Engineer: This site on the isochorismatase-like domain-containing protein from an Ignavibacteriaceae bacterium is mostly loop, mixing greasy side chains, charges and exposed backbone. How does a helical minibinder satisfy all three?

The target is MKSALLVIDMINDYLHPDGLLYCERCREIIPALVKAITFARENTIQVVYVNTNLENKNDLLAKRWGLHAVKGSFGAQVIDELRPDAGDLIIPKKSYNAFFNTSLDTELEQQGIKNITISGIHTHVCVLLTAVGGFELGYNVTVLEDCITTDNEAMRKTRLTFFNTHVGEMISSDEWKRRIKADLLK

The starting binder is GDEDREALRRFLRRAYRVYREVEGDSVSFDEILAEFLTPEYIEELKQGNRREILAAVFDYVAAKQ

The predicted pose of the binder on its target:
Amino acid sequence: MKSALLVIDMINDYLHPDGLLYCERCREIIPALVKAITFARENTIQVVYVNTNLENKNDLLAKRWGLHAVKGSFGAQVIDELRPDAGDLIIPKKSYNAFFNTSLDTELEQQGIKNITISGIHTHVCVLLTAVGGFELGYNVTVLEDCITTDNEAMRKTRLTFFNTHVGEMISSDEWKRRIKADLLK
Amino acid sequence: GDEDREALRRFLRRAYRVYREVEGDSVSFDEILAEFLTPEYIEELKQGNRREILAAVFDYVAAKQ
């Protein structure tokens, strides 16, 4: 019944030209994601931003990726094109899976949310691992095919096969909107 | 060329500023430039390999304590 749209790691360090880990290709999903977020707000779907938010060199992701997305910095902020609204949730994370050691599960449970829809980056890392985490916690998981991306196209294709077979459902944002509207008419 | 070298210098400055704000001044920007402003890393940046450079800077600074 109630659902959430998760927006993963759409932050300046990954998407702004001055970002430390800038991925120009990843900007391709911004137009579709703007529309998906707008639709979510208009249809009582909770928008939840879950963002990498590191504190110092001791964070595990700092060793693997270098120090980036530092709490309080420009790099850790959601990009202007997707600016959070007052009703949105913003949840920091220090690992790939948005559920791991975060308040995400608690926040969703408090609202009675059992359906999650995942968007953002990177398809083969945070998006995938969050989808698996949600599945294992008992959520119904949908991923928006045109609202996820990565800098590794080969990894993208392999992941789509795994996800649809073992974890949940991957659909376009247009199909997702159609399904939400259809359910509202029931 | 000179444009590519300056691009790497700007990238290293942004990375250094993040480190300085979080970890203090254990390493100077001049030390970062001496280690990383090289033809090898200029090529890495041109190829879009920001993660490799940033991780290398992390390792260098960590080794300095």

Analyst: Every structure and outcome here is computed, with binding judged from a modelled interface rather than measured. The binder's first helix lies against target Leu20, Leu67 and Val70, while its fourth meets Leu21, Tyr22 and the stretch from Ala62 to Gly66.

Engineer: What does Arg50→Lys + Phe58→Ile do in that fourth helix?

Analyst: Computed binding hardly changes, so the starting design remains the current lead. Lys50 gives up arginine's hydrogen bond to the target's Gly19 backbone, and Ile58 trades target Ala62 and Lys63 for Leu67. The thinner contacts don't explain the unchanged ranking.

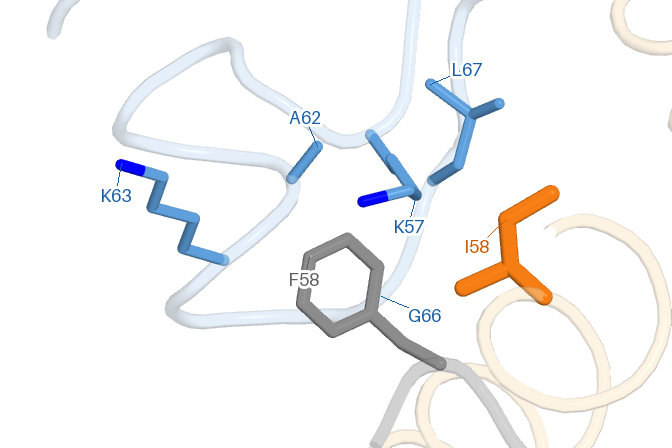
Phe58→Ile near target Lys57, Ala62, Lys63 and Leu67, with the old side chain gray, the new one orange and target residues blue. These views use one predicted model apiece and draw its polar contacts as dashes; the description keeps to bonds found in a majority of the models.

Engineer: And Ala55→Met + Ala62→Asn, on the same helix?

Analyst: The modelled interface improves greatly, making this the current lead. Ala55 only grazed the target, whereas Met55 lies against its Lys63, Arg64 and Trp65. A long, flexible, nonpolar chain plausibly suits those carbon stems and the indole ring. Asn62 just brushes target Lys57, though neither substitution is tested alone.

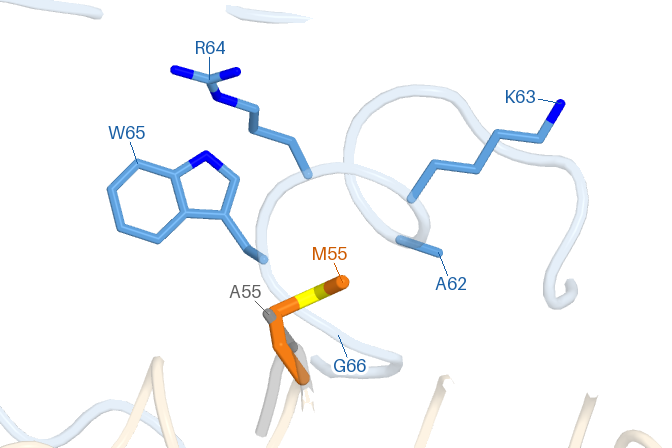
Ala55→Met beside target Lys63, Arg64 and Trp65.

Engineer: How about Phe11→Leu + Leu54→Phe?

Analyst: It ranks far worse. Leu11 still touches target Leu20, and Phe54 adds target Leu20 and Leu67 to leucine's contacts with Leu21 and Gly66. But binder Val18, Arg50 and Arg51 each lose a contact, despite some gains, so the ring may be wedging its neighbours aside.

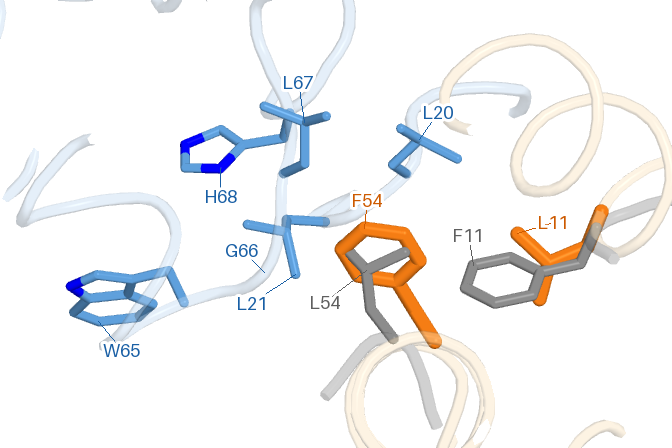
Phe11→Leu + Leu54→Phe with target Leu20, Leu21, Gly66 and Leu67.

Engineer: What about Ser26→Val + Glu44→Ala, in a loop and the third helix?

Analyst: Computed binding goes up, and both carry forward. Neither position touches the target steadily, before or after. Binder Gln65 gains contact with target Lys57, but the cause of the improvement is unclear.

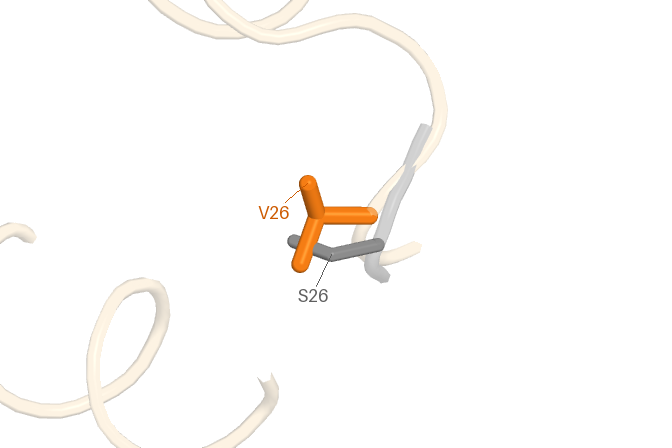
Ser26→Val, with no target residue close enough to draw.

Engineer: Does Arg14→Lys + Tyr19→Glu matter in the first helix?

Analyst: The ranking stays about level, and the current lead stands. Arg14 formed a salt bridge with target Asp13 and a hydrogen bond to the Asp18 backbone. Lys14 pairs with Asp18's charge instead, perhaps a fair exchange. Glu19 rests on target Leu67 as tyrosine did.

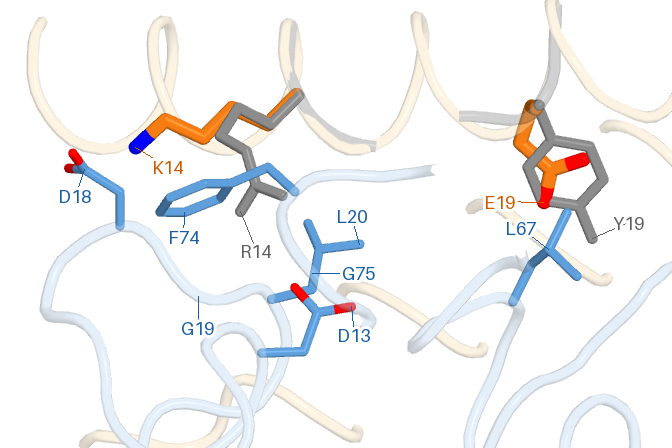
Arg14→Lys + Tyr19→Glu near target Asp13, Asp18 and Leu67.

Engineer: What happens with Phe11→Tyr + Leu54→Phe?

Analyst: The modelled interface deteriorates sharply. Tyr11 adds a hydrogen bond to the target's Leu20 backbone, and Phe54 extends to its Leu67 and His68. Meanwhile binder Arg50 loses target Leu21, and binder Phe58 loses target Lys63. Phe54 is common to two large setbacks, suggesting too much bulk there.

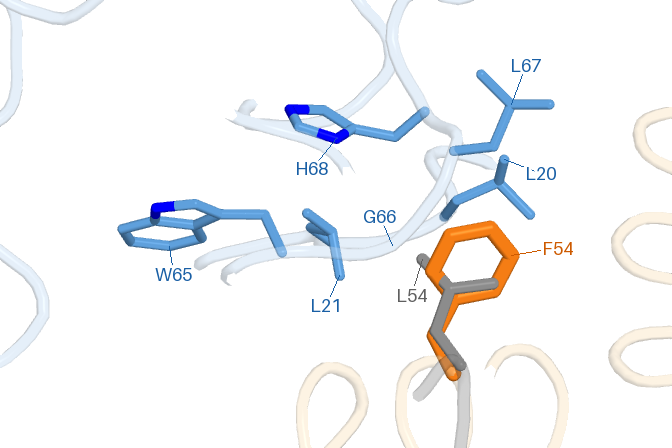
Leu54→Phe among target Leu20, Leu21, Leu67 and His68.

Engineer: And Arg50→Asp + Met55→Leu?

Analyst: This step is expected to reduce affinity. Arg50 lay along target Leu20, Leu21 and Tyr22, and Met55 along Lys63 to Trp65. Both replacements only skim those surfaces, probably for lack of reach.

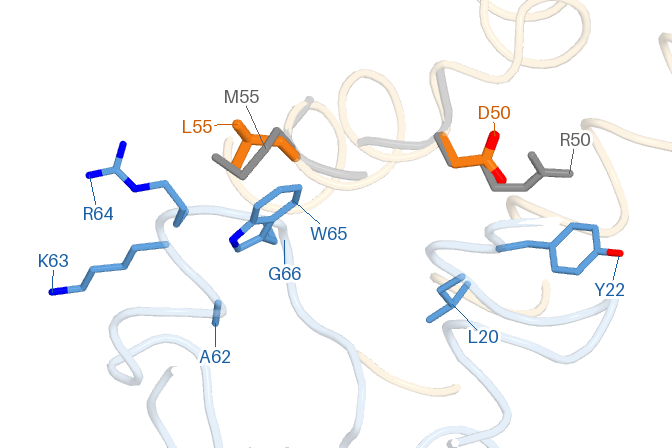
Arg50→Asp + Met55→Leu facing target Leu20, Tyr22, Lys63 and Trp65.

Engineer: How does Arg50→Gln + Arg51→Ala fare?

Analyst: It ranks worse. Gln50 hydrogen-bonds to the target's Tyr22 backbone but gives up arginine's nonpolar contacts. Ala51 still touches target Trp65, yet cannot bond to the Arg64 backbone as Arg51 did. These arginines appear to offer more than charge.

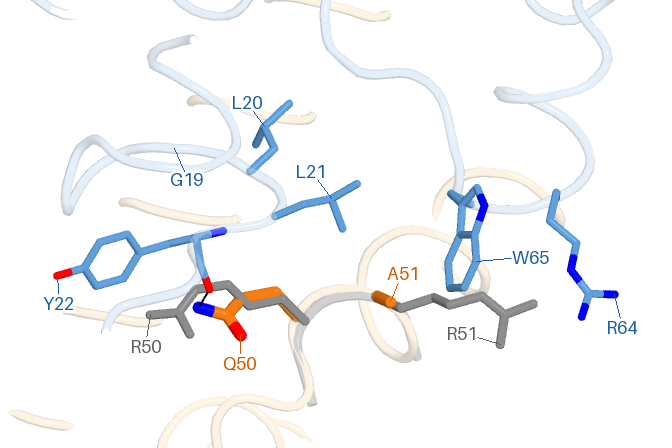
Arg50→Gln + Arg51→Ala near target Leu21, Tyr22, Arg64 and Trp65.

Engineer: What of Arg50→Asp + Asn62→Gln?

Analyst: Computed binding goes down. Gln62 sits more firmly on target Lys57 than asparagine did, but Asp50 retains only Leu21 of arginine's partners. With Met55 intact here, suspicion falls on the short, acidic aspartate.

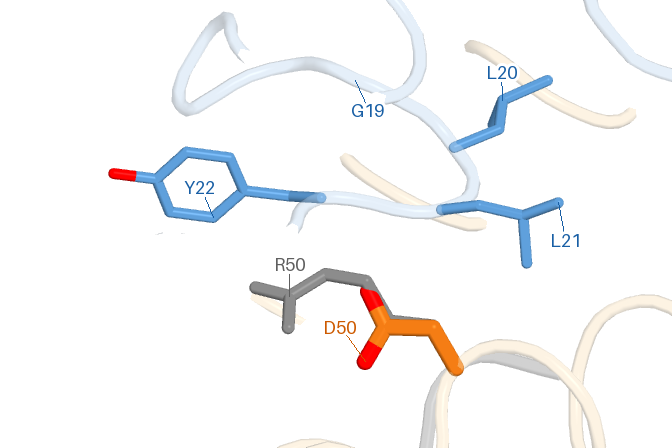
Arg50→Asp beside target Leu20, Leu21 and Tyr22.

Engineer: And Arg51→Leu + Phe58→Tyr?

Analyst: The modelled interface deteriorates. Tyr58 keeps phenylalanine's contacts and adds a hydrogen bond to the target's Lys57 backbone. Leu51 touches target Leu21 as well as Trp65, but forfeits the bond to Arg64's backbone. That loss, shared with Ala51, may outweigh the gains.

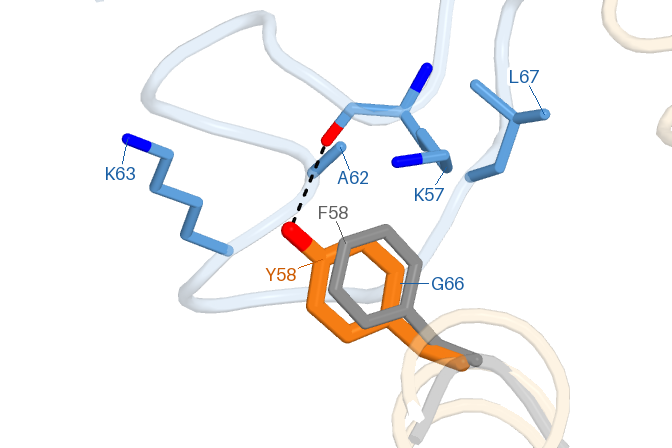
Phe58→Tyr against target Lys57, Ala62, Lys63 and Gly66.

Engineer: Back in the first helix, what does Phe11→Tyr + Ala15→Val do?

Analyst: The pair is expected to enhance affinity and joins the current lead. Tyr11 keeps a ring on target Leu20 while hydrogen-bonding to its backbone. Val15, like alanine, only brushes that leucine. Binder Arg50 also gains bonds to the backbone of target Pro17 and Gly19. Satisfying this exposed loop probably helps, though Val15 may contribute, and similar bonds did not rescue the Phe54 designs.

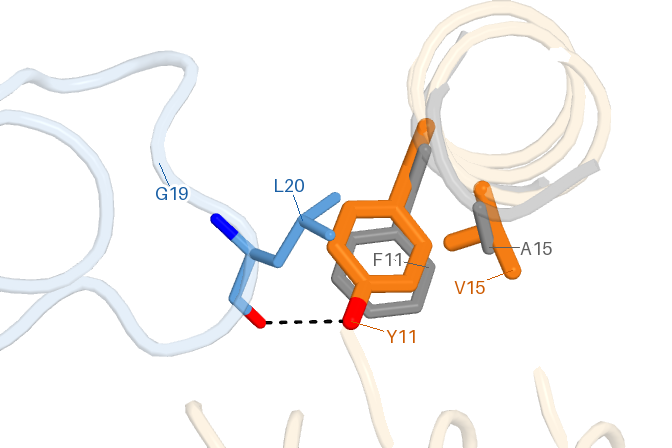
Phe11→Tyr + Ala15→Val beside target Gly19 and Leu20.

Engineer: How about Arg14→Met + Gln65→Arg?

Analyst: That ranks worse. Met14 cannot make arginine's hydrogen bond to the target's Asp18 backbone and makes only glancing contact. At the binder's tail, Gln65 hydrogen-bonded to target Lys57, whereas Arg65 brings a like charge close to it. Either could hurt.

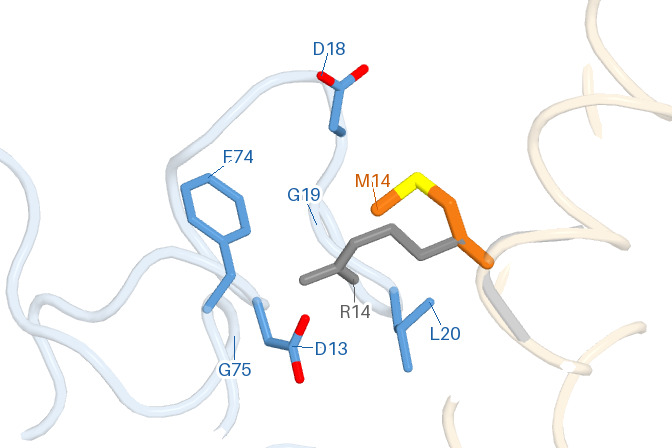
Arg14→Met near target Asp13, Asp18 and Leu20.

Engineer: And Glu23→Arg + Met55→Phe?

Analyst: Computed binding drops steeply. In the first helix, Glu23 bonded to the target's Lys57 backbone; Arg23 loses that and sets positive against positive. Phe55 keeps target Trp65 but loses Lys63, perhaps because a rigid ring cannot follow methionine's path.

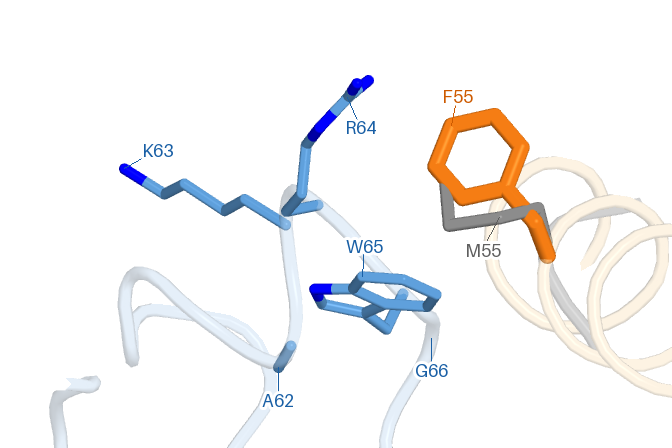
Met55→Phe facing target Lys63, Arg64 and Trp65.

Engineer: What follows from Tyr19→Arg + Arg50→Val?

Analyst: It ranks far worse, with no reliable bound arrangement to inspect. Tyr19 rested on target Leu67, and Arg50 gripped the Pro17 to Tyr22 loop. Valine has neither arginine's length nor its donors, a likely cause, although Arg19 may share the blame.

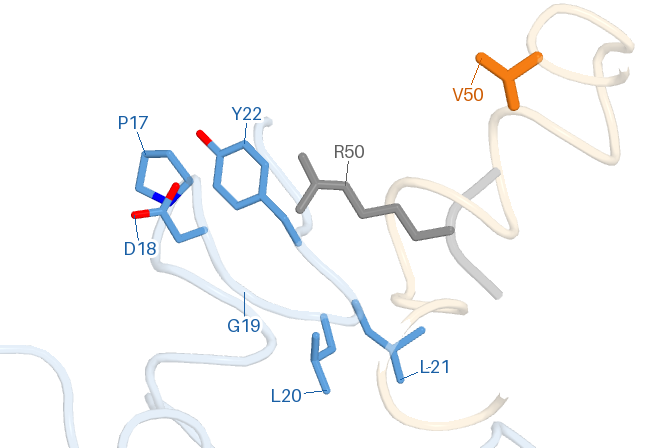
Arg50→Val laid onto the earlier design's pose, near target Pro17, Gly19, Leu21 and Tyr22.

Engineer: And Val22→Ala + Leu54→Asp?

Analyst: The modelled interface deteriorates badly, and the binder's placement becomes uncertain. Val22 covered target Asn56, Leu67 and Val70, and Leu54 covered Leu20, Leu21 and Gly66. Shrinking one and charging the other presumably spoils both largely nonpolar patches.

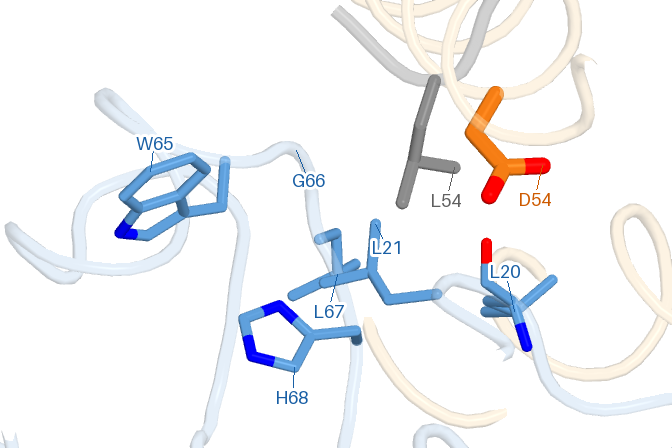
Leu54→Asp among target Leu20, Leu21 and Gly66.

Engineer: What about Val18→Arg + Leu54→Pro?

Analyst: It is expected to reduce affinity greatly, again without a trustworthy pose. Arginine puts bulk and charge where Val18 met target Leu67 and Val70. Proline removes leucine's reach and probably distorts the fourth helix.

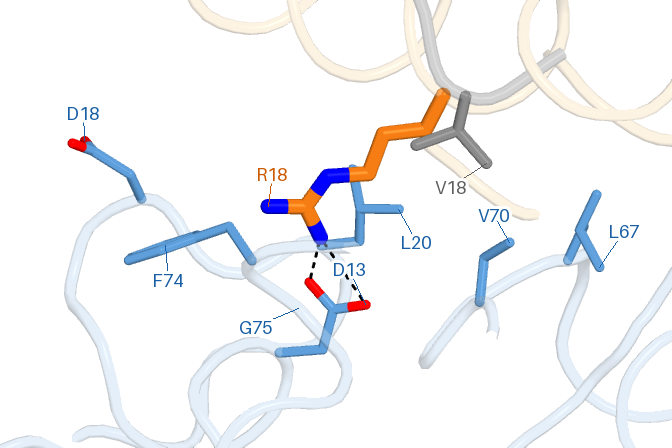
Val18→Arg near target Leu20, Leu67 and Val70.

Engineer: Which design comes out best overall?

Analyst: The one carrying Phe11→Tyr + Ala15→Val + Ser26→Val + Glu44→Ala + Ala55→Met + Ala62→Asn. It ranks far better than the start, with a confidently predicted interface.

Its sequence is GDEDREALRRYLRRVYRVYREVEGDVVSFDEILAEFLTPEYIEALKQGNRREILMAVFDYVNAKQ

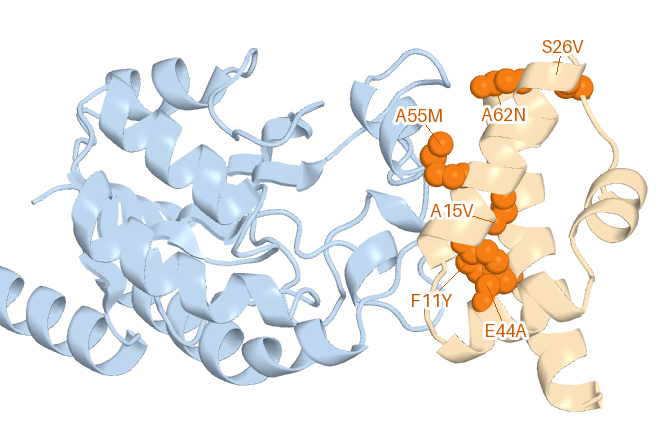
The final complex, with the target pale blue, the binder pale orange and side chains that differ from the start as orange spheres.

Engineer: So what does this target want from a binder?

Analyst: The predictions favor an aliphatic centre: binder Val18 and Val22 on target Leu67 and Val70, and binder Leu54 on target Leu20 and Leu21. Beside it, flexible Met55 covers target Lys63 and Trp65, with Phe58 alongside. Around the rim they favor side chains that both cover surface and hydrogen-bond to target backbone: the binder's Tyr11, Arg14, Glu23, Arg50 and Arg51. Lysine seems tolerable at binder positions 14 and 50, as do glutamate at 19 and isoleucine at 58.

Since substitutions come in pairs, individual verdicts remain inferences. Still, the predictions argue against a ring, charge or proline at binder position 54, arginine at 18, short side chains at 50, losing the reach of Arg51 or Met55, and positive charge facing target Lys57.